A Helical Minibinder Against a Streptomyces Immunity Protein

The surface covered by the binder was a patch of loops and short strands, with oily side chains and prolines lying beside a few charged groups. It belonged to an Immunity protein 35 domain-containing protein from Streptomyces, and the binder had 94 residues. Structures and outcomes alike came from modeling, so every effect on binding here is a prediction rather than a measurement.

The target sequence: MTAGIVWDAVRAPYSALGDGFTAPEELRSTVKALGVGAVWCDPFLPAIYILVPPGTSGYWPRDRGLVGVVCLGGNPPFSQCIVVPSLDRTSPPGHYWLIPPDYGGPVLADPEHLYEALCARAAEAASSAPTTR

The starting binder: SAYRKAFERMLDFVDVIYDELNPKSEKMREAFRRMRELVKKYAKEPSIEALENLIEDLEELAEEYDPDDEEDKIILKYIFALIDRAEFYREMLQ

Predicted starting complex, target first:
Amino acid sequence: MTAGIVWDAVRAPYSALGDGFTAPEELRSTVKALGVGAVWCDPFLPAIYILVPPGTSGYWPRDRGLVGVVCLGGNPPFSQCIVVPSLDRTSPPGHYWLIPPDYGGPVLADPEHLYEALCARAAEAASSAPTTR
Amino acid sequence: SAYRKAFERMLDFVDVIYDELNPKSEKMREAFRRMRELVKKYAKEPSIEALENLIEDLEELAEEYDPDDEEDKIILKYIFALIDRAEFYREMLQ
């Protein structure tokens, strides 16, 4: 199923979720805690892609949003830019699903919930400011 | 540097896609070679300016391809994917 017909995607850098993701299971656990649906990762950026309803990109906050977090629409040119892993890719190397769309739950995340969850993590990171500079 | 790593990751992206796509067309092989060479060109002195110049050169490269041609659509997809990745790094590292 091609992007833009059934979903949009929110791309969040790993840094929006935390730091030091060295094992796939650490990232997977963190992503599951967001309370979302299907998610794949691109370890080359690095970033995750969280599936959201088509049209979300039209109203996702852009002006003072989370650093590096964007909502990508399924329409050209965005749908033509996205590399989506095949469904059987669930572990490294390369792009792979952290929560595959056939996992048995809702495929698409609720955009308002997702935005709030990411904001909460950003606020958490700010309150945990480095102890030494 | 963080910019050096960004360029290394963009080069890795181009190489992985080329290997997975395994293009049979000389036109497509040449397009990927040109993308790769542009990344390498600016990777020599990594900086925010290098990212901006890379984006400019990739946009110029994209102009050589016809979005109504089936093969060129595939080439354009990956040129724009590379531009999007460079813009991601520009945003993250500024």
């Amino acid at each position: 199923m091609t992007a833009g017909i059934v979903w949009d995607a929110v791309r969040a850098p790993y840094s929006a979720l935390g730091d030091g993701f060295t094992a796939p299971e650490e990232l997977r656990s963190t992503v599951k805690a967001l309370g979302v649906g299907a998610v794949w990762c691109d370890p080359f950026l690095p970033a995750i892609y969280i599936l959201v309803p088509p049209g979300t990109s039209g109203y996702w906050p852009r002006d003072r949003g989370l650093v590096g977090v964007v909502c990508l629409g399924g329409n050209p040119p965005f749908s033509q830019c996205i590399v989506v892993p095949s469904l059987d890719r669930t572990s490294p190397p390369g792009h792979y699903w952290l929560i595959p769309p056939d996992y048995g739950g809702p495929v698409l995340a609720d955009p308002e919930h997702l935005y709030e969850a990411l904001c909460a993590r950003a606020a958490e990171a700010a309150s945990s400011a480095p102890t030494t500079r | 540097s963080a910019y050096r790593k960004a360029f290394e990751r963009m080069l890795d992206f181009v190489d992985v896609i080329y290997d997975e796509l395994n293009p049979k067309s000389e036109k497509m092989r040449e397009a990927f070679r040109r993308m790769r060479e542009l990344v390498k060109k600016y990777a020599k002195e990594p900086s925010i300016e290098a990212l901006e110049n890379l984006i400019e050169d990739l946009e110029e490269l994209a102009e050589e391809y016809d979005p109504d041609d089936e093969e060129d659509k595939i080439i354009l997809k990956y040129i724009f994917a590379l531009i999007d990745r460079a813009e991601f790094y520009r945003e993250m590292l500024q």

The binder's first helix lay against the target's Phe44, Pro46 and Val83, and its fourth against the target's Arg11, Pro13, Asp42 and Leu45. Each variant was compared with the parent, meaning the best design up to that point.

The first variant changed arginine 9 to alanine and aspartate 84 to glutamate. The arginine had rested on the target's Phe44 and Pro46 and hydrogen-bonded to the Leu45 backbone, while the aspartate had formed a salt bridge with the target's Arg11. The variant came out behind in the prediction, with no reliable pose. Lost packing or a misplaced charge could have been responsible.

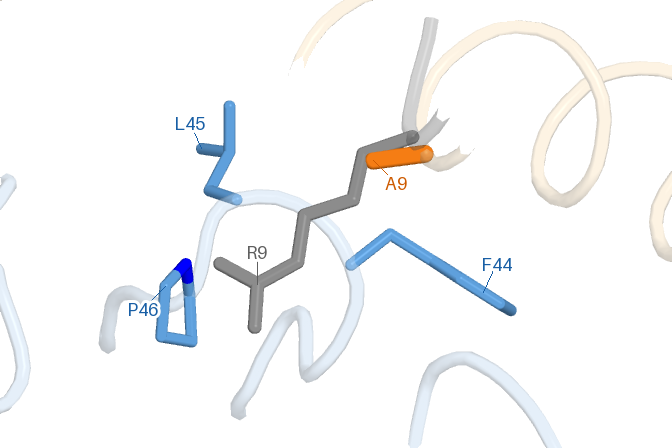
Arginine 9 to alanine, with the old side chain gray, the new one orange, and target Phe44, Leu45 and Pro46 blue. The close-ups each come from a single predicted structure, whose polar contacts are dashed; the discussion ignores those that don't recur across predictions.

Next came arginine 85 to alanine, phenylalanine 88 to glutamate and tyrosine 89 to tryptophan. All had touched the target's Leu45. The arginine had also paired with target Asp42, the phenylalanine had covered Arg11 and Pro13, and the tyrosine had bonded to the Phe44 and Leu45 backbone. The result was a predicted loss, again without a trustworthy placement. Removing a salt bridge while putting charge against an oily surface was a plausible cause.

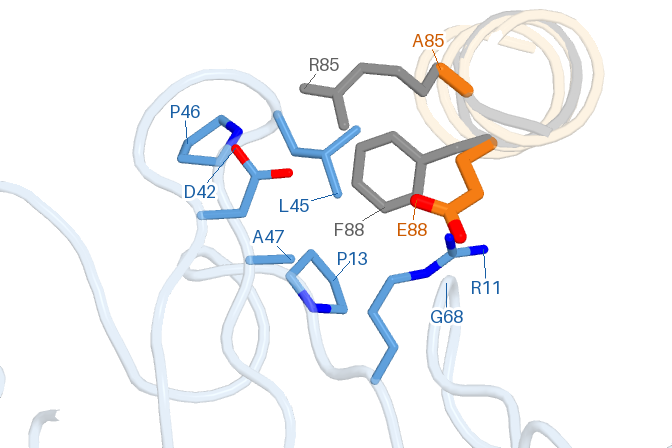
Phenylalanine 88 to glutamate and arginine 85 to alanine, laid onto the parent's pose near target Arg11, Pro13, Asp42 and Leu45.

Valine 16 to phenylalanine altered a first-helix residue that had touched only the target's Phe44. It brought a large predicted gain, and this variant became the parent. The ring kept that contact and reached the target's Pro93 and Gly94, although binder Arg9 lost its bond to the Leu45 backbone. Proline and glycine offer good resting places for a flat ring, and valine had probably been too short to use them.

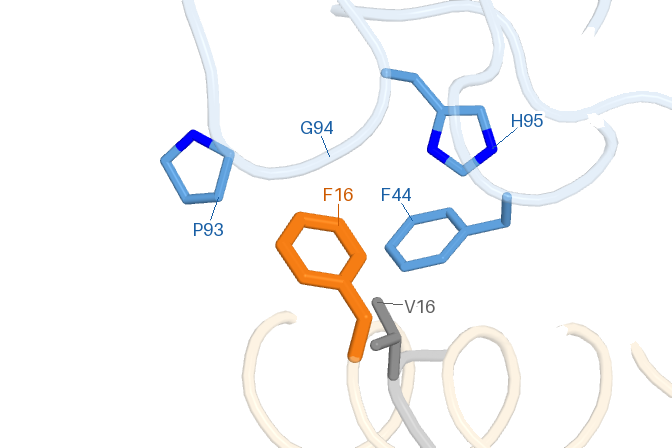
Valine 16 to phenylalanine, with target Phe44, Pro93, Gly94 and His95.

Arginine 9 to lysine was combined with phenylalanine 80 to threonine. In this parent the arginine bonded to the target's Pro43 backbone and lay on Phe44 and Pro46, while the phenylalanine grazed target Gln80 and Cys81. The pair scored far below the parent. Lysine held only Phe44, and threonine settled on Cys81. Keeping the positive charge had not kept arginine's contacts, perhaps because lysine lacks its broad, flat tip.

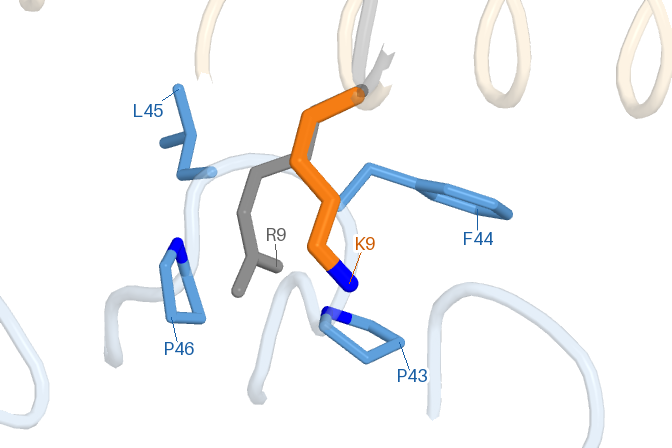
Arginine 9 to lysine, with target Pro43, Phe44, Leu45 and Pro46.

Phenylalanine 80 to valine changed that same lightly engaged fourth-helix position on its own. It was predicted to be deleterious. Valine made no lasting contact with the target, though binder Met92 picked up target Val67. The ring may have supported the binder's own fold, since its faint target contacts explained little.

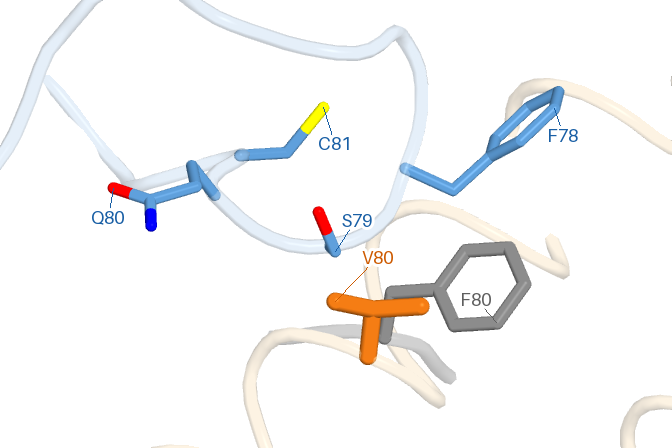
Phenylalanine 80 to valine, with target Phe78, Ser79, Gln80 and Cys81.

Another variant carried arginine 9 to glutamine, aspartate 84 to phenylalanine and arginine 85 to alanine. The first had held the target's loop from Pro43 to Pro46, and the others had paired with target Arg11 and Asp42, respectively. The predicted loss was large, and the model could not place the binder with confidence. Giving up both salt bridges probably contributed.

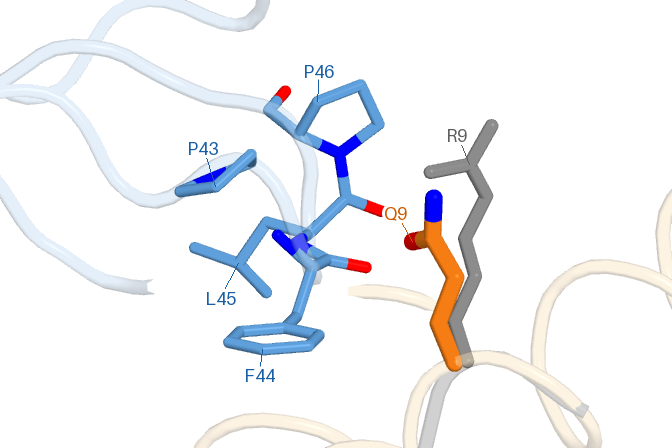
Arginine 9 to glutamine, laid onto the parent's pose beside target Pro43, Phe44, Leu45 and Pro46.

Alanine 81 to methionine enlarged a fourth-helix residue that had just brushed the target's Cys81. This was predicted to be severely damaging. Methionine reached the target's Val83, but binder Phe13 lost both Val83 and Phe44. The longer side chain seemed to have crowded out its neighbor.

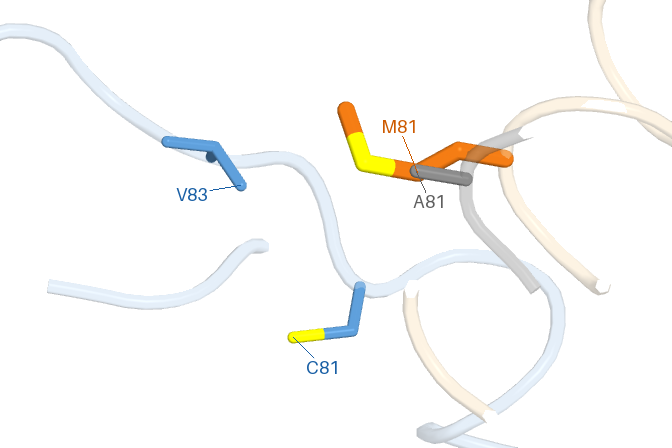
Alanine 81 to methionine, with target Cys81 and Val83.

Arginine 9 to tyrosine, at the residue lying along the target's Pro43, Phe44 and Pro46, came with phenylalanine 80 to tyrosine, at the edge near target Gln80 and Cys81. Together they were predicted to be neutral, and the parent stayed. Binder Tyr9 covered the target's Phe44, Leu45 and Pro46, binder Tyr80 still made only glancing contact, and binder Arg85 gained packing and a backbone bond at Phe44. These additions may have offset the lost bond to Pro43.

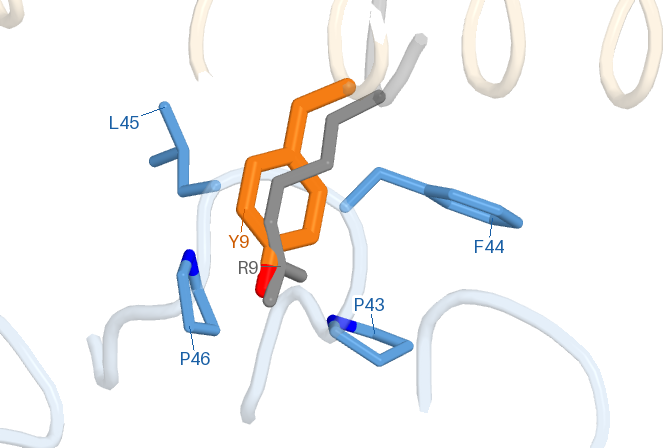
Arginine 9 to tyrosine, with target Pro43, Phe44, Leu45 and Pro46.

Phenylalanine 16 to leucine replaced the ring spanning the target's Phe44, Pro93 and Gly94. The variant came out far behind in the prediction. Leucine touched only Phe44, as valine had, and binder Phe13 slipped off target Val83, although binder Arg9 regained its bond to the Leu45 backbone. Apparently an oily side chain was insufficient without the ring's reach.

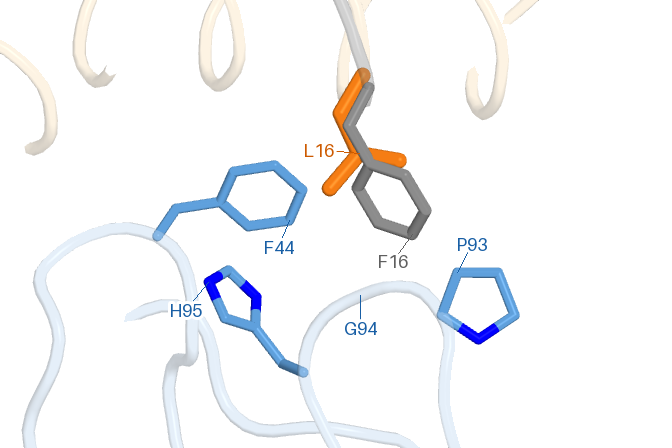
Phenylalanine 16 to leucine, with target Phe44, Pro93, Gly94 and His95.

Arginine 9 to tyrosine then appeared with lysine 77 to glutamate. The arginine had held the target's Pro43, Phe44 and Pro46, and the lysine had skimmed target Gln80, Cys81 and Ile82. A large predicted loss followed. Tyrosine lay on Phe44 and Pro46, and glutamate on Cys81. Because tyrosine had been tolerated in other company, suspicion fell on the charge reversal, though it was never tested alone.

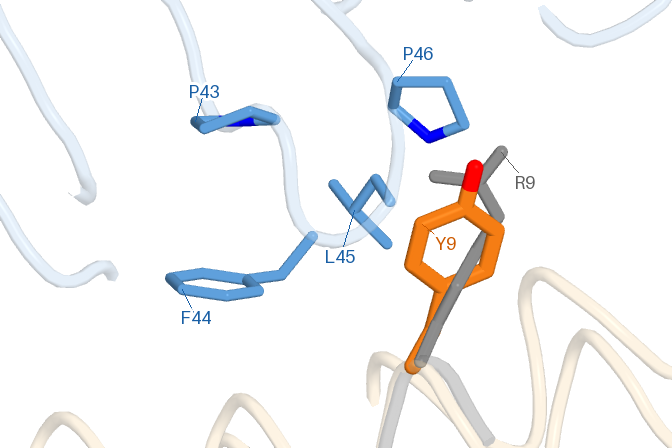
Arginine 9 to tyrosine, beside target Pro43, Phe44, Leu45 and Pro46.

Aspartate 12 to phenylalanine and phenylalanine 88 to tyrosine altered one residue resting on the target's Phe44 and another covering target Arg11, Pro13 and Leu45. This variant scored far below the parent. Binder Phe12 found no additional partner. Binder Tyr88 kept Leu45 and bonded to the target's Pro46 backbone, but left Arg11 and Pro13. Satisfying the hydroxyl may have drawn the ring out of place.

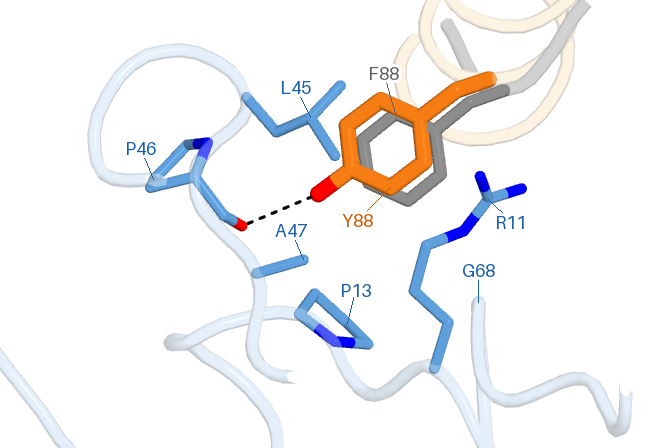
Phenylalanine 88 to tyrosine, with target Arg11, Pro13, Leu45 and Pro46.

Phenylalanine 16 to tryptophan was paired with lysine 77 to leucine. The old ring had covered the target's Phe44, Pro93 and Gly94, and the lysine had lightly touched target Gln80 through Ile82. The combination was predicted to be strongly deleterious. Tryptophan retained the ring's partners and leucine met Gln80, while binder Arg9 gained a bond to the target's Leu45 backbone and binder Asp84 touched target Cys81. These contacts did not account for the loss.

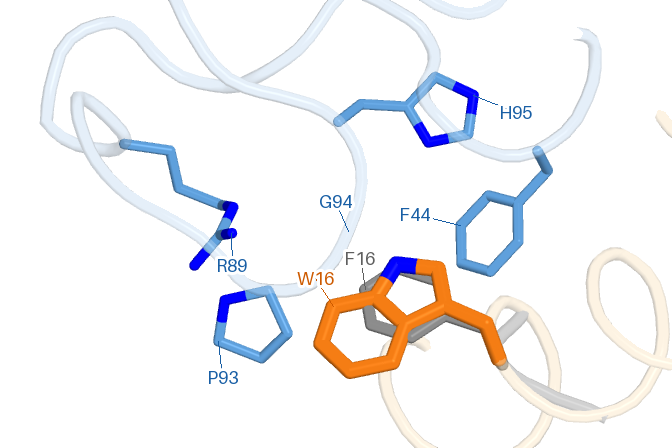
Phenylalanine 16 to tryptophan, with target Phe44, Pro93, Gly94 and His95.

Phenylalanine 13 to methionine changed a first-helix residue nestled among the target's Phe44, Val83 and His95. The prediction put it far behind, with no dependable pose. A flexible chain presumably could not replace a rigid ring in this hollow.

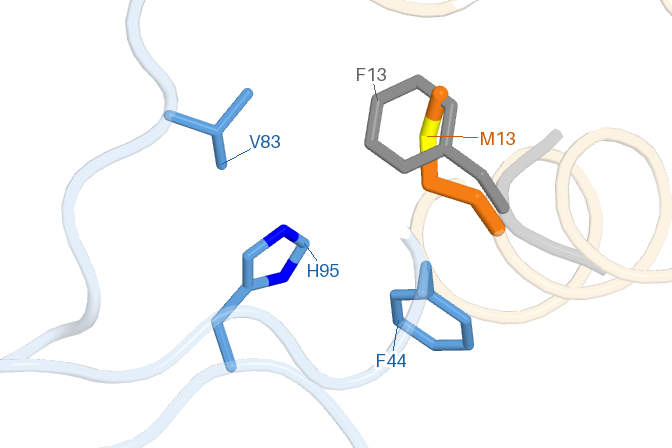
Phenylalanine 13 to methionine, with target Phe44, Val83 and His95.

Lysine 77 to phenylalanine, at the edge near target Gln80 through Ile82, came with arginine 85 to lysine, at the residue that paired with target Asp42 and touched Leu45. The pair was predicted to be advantageous and became the parent. Binder Phe77 spread across the target's Gln80, Cys81, Ile82 and Val83. Binder Lys85 kept its predecessor's contacts and added Phe44, while binder Tyr89 lost its bond to the Leu45 backbone. Broader packing probably helped, but neither mutation could be credited alone.

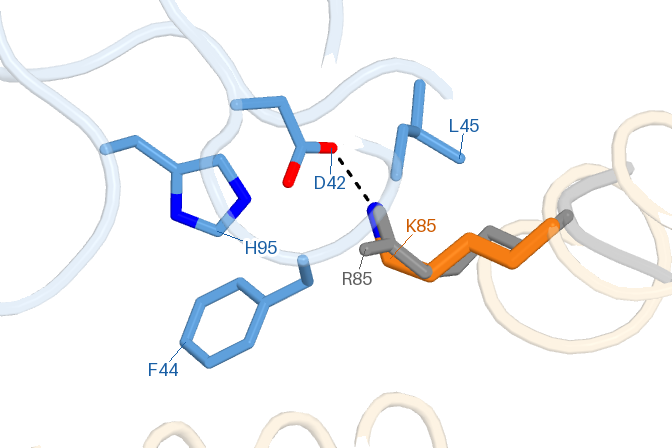
Arginine 85 to lysine, with target Asp42, Phe44, Leu45 and His95.

Phenylalanine 13 to tyrosine and phenylalanine 88 to alanine changed the ring among the target's Phe44, Val83 and His95, and the ring now covering target Arg11, Pro13, Leu45 and Ala47. They produced a large predicted loss. Tyrosine lost Val83, alanine kept only Leu45, and binder Phe77 left target Gln80 and Ile82. New contacts from binder Lys85, Glu91 and Met92 to target His95, Arg11 and Leu45, respectively, apparently could not replace that packing.

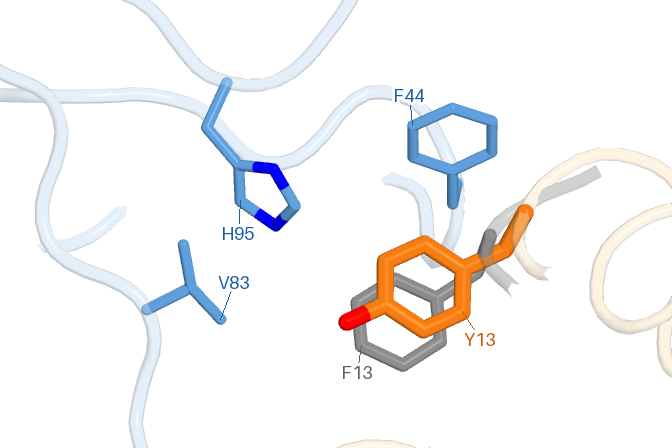
Phenylalanine 13 to tyrosine, with target Phe44, Val83 and His95.

Aspartate 68 to glutamate, alanine 81 to serine and tyrosine 89 to histidine arrived together. The aspartate sat in a loop without steady target contact, the alanine brushed target Cys81, and the tyrosine touched target Leu45 and bonded to the Phe44 backbone. This variant came out ahead in the prediction and became the parent. Serine bonded to the Cys81 backbone, histidine kept only Leu45, and glutamate stayed clear of the target. A small hydrogen-bonding group may have suited the spot where methionine seemed too bulky, though its share was unresolved.

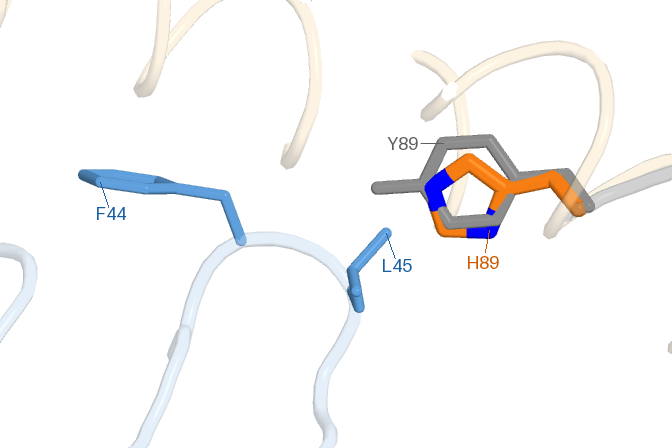
Tyrosine 89 to histidine, with target Phe44 and Leu45.

Alanine 2 to glutamate, at a position without steady target contact, accompanied lysine 85 to tyrosine, at the residue bridging to target Asp42 and touching Phe44 and Leu45. The variant scored level with the parent, which was retained. Glutamate stayed off the target, while tyrosine kept the packing and hydrogen-bonded to target Asp42 and His95. A neutral donor could apparently stand in for the charge.

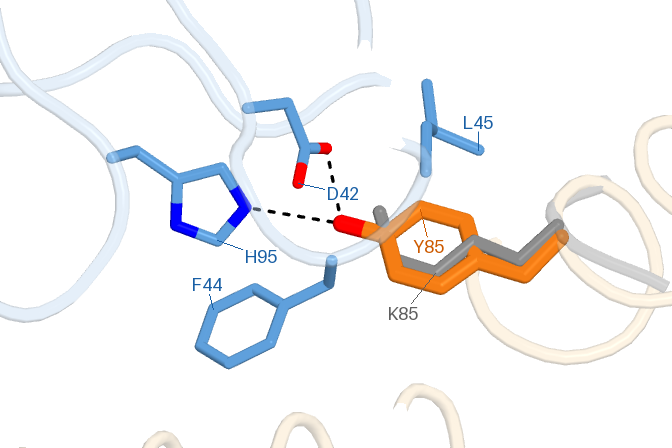
Lysine 85 to tyrosine, with target Asp42, Phe44, Leu45 and His95.

Phenylalanine 13 to histidine was joined by histidine 89 to glutamate. The former had sat among the target's Phe44, Val83 and His95, and the latter on target Leu45. The pair was predicted to be highly damaging, and no credible pose emerged. Both mutations put more polar groups against largely oily surfaces, so either could have been the cause.

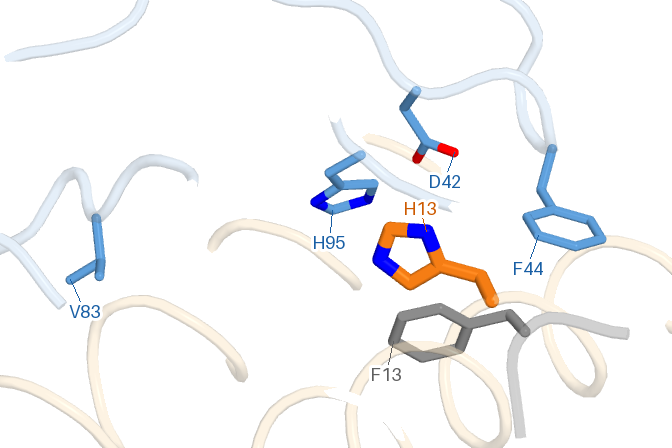
Phenylalanine 13 to histidine, with target Asp42, Phe44, Val83 and His95.

Phenylalanine 88 to tryptophan enlarged the ring over the target's Arg11, Pro13, Leu45 and Ala47. It was predicted to be tolerated without a gain, so the parent stayed. Tryptophan kept those partners and bonded to the Leu45 backbone. Unlike tyrosine, it preserved the packing, which seemed to matter more than an added hydrogen bond.

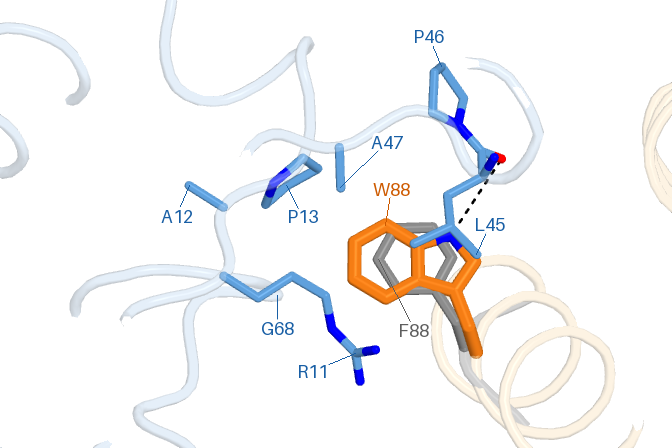
Phenylalanine 88 to tryptophan, with target Arg11, Pro13, Leu45 and Ala47.

The best design overall carried valine 16 to phenylalanine, aspartate 68 to glutamate, lysine 77 to phenylalanine, alanine 81 to serine, arginine 85 to lysine and tyrosine 89 to histidine. It came out far ahead of the start in the prediction, with a confidently modeled interface.

Its sequence: SAYRKAFERMLDFVDFIYDELNPKSEKMREAFRRMRELVKKYAKEPSIEALENLIEDLEELAEEYDPEDEEDKIILFYIFSLIDKAEFHREMLQ

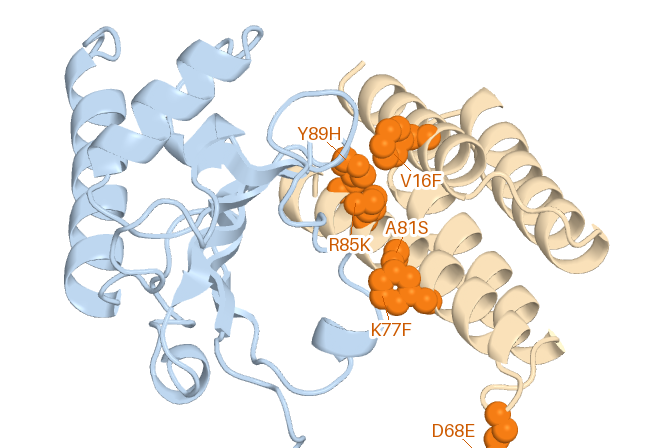
The whole final complex, with the target pale blue, the binder pale orange, and side chains that differ from the start as orange spheres.

The predictions favored a binder that surrounded the target's Phe44 and Leu45 with well-fitted rings. On the first helix they favored phenylalanine at 16, reaching target Pro93 and Gly94, and phenylalanine at 13, against target Val83 and His95. Binder position 9 suited a long, flat-ended side chain, either arginine or, in one combination, tyrosine.

On the fourth helix they favored phenylalanine or tryptophan at 88 over target Arg11 and Pro13, aspartate at 84 facing Arg11, and a long hydrogen-bond donor at 85 facing target Asp42. An aromatic ring at 80 was worth keeping. Phenylalanine at 77, serine at 81 and histidine at 89 were favored too, though only as parts of combinations.

The changes to avoid, by these predictions, were replacing the binder's rings at 13, 16 or 80 with aliphatic chains and adding bulk at 81. With less certainty, they also argued against glutamate at 77, 88 or 89, and against any new contact that cost existing packing.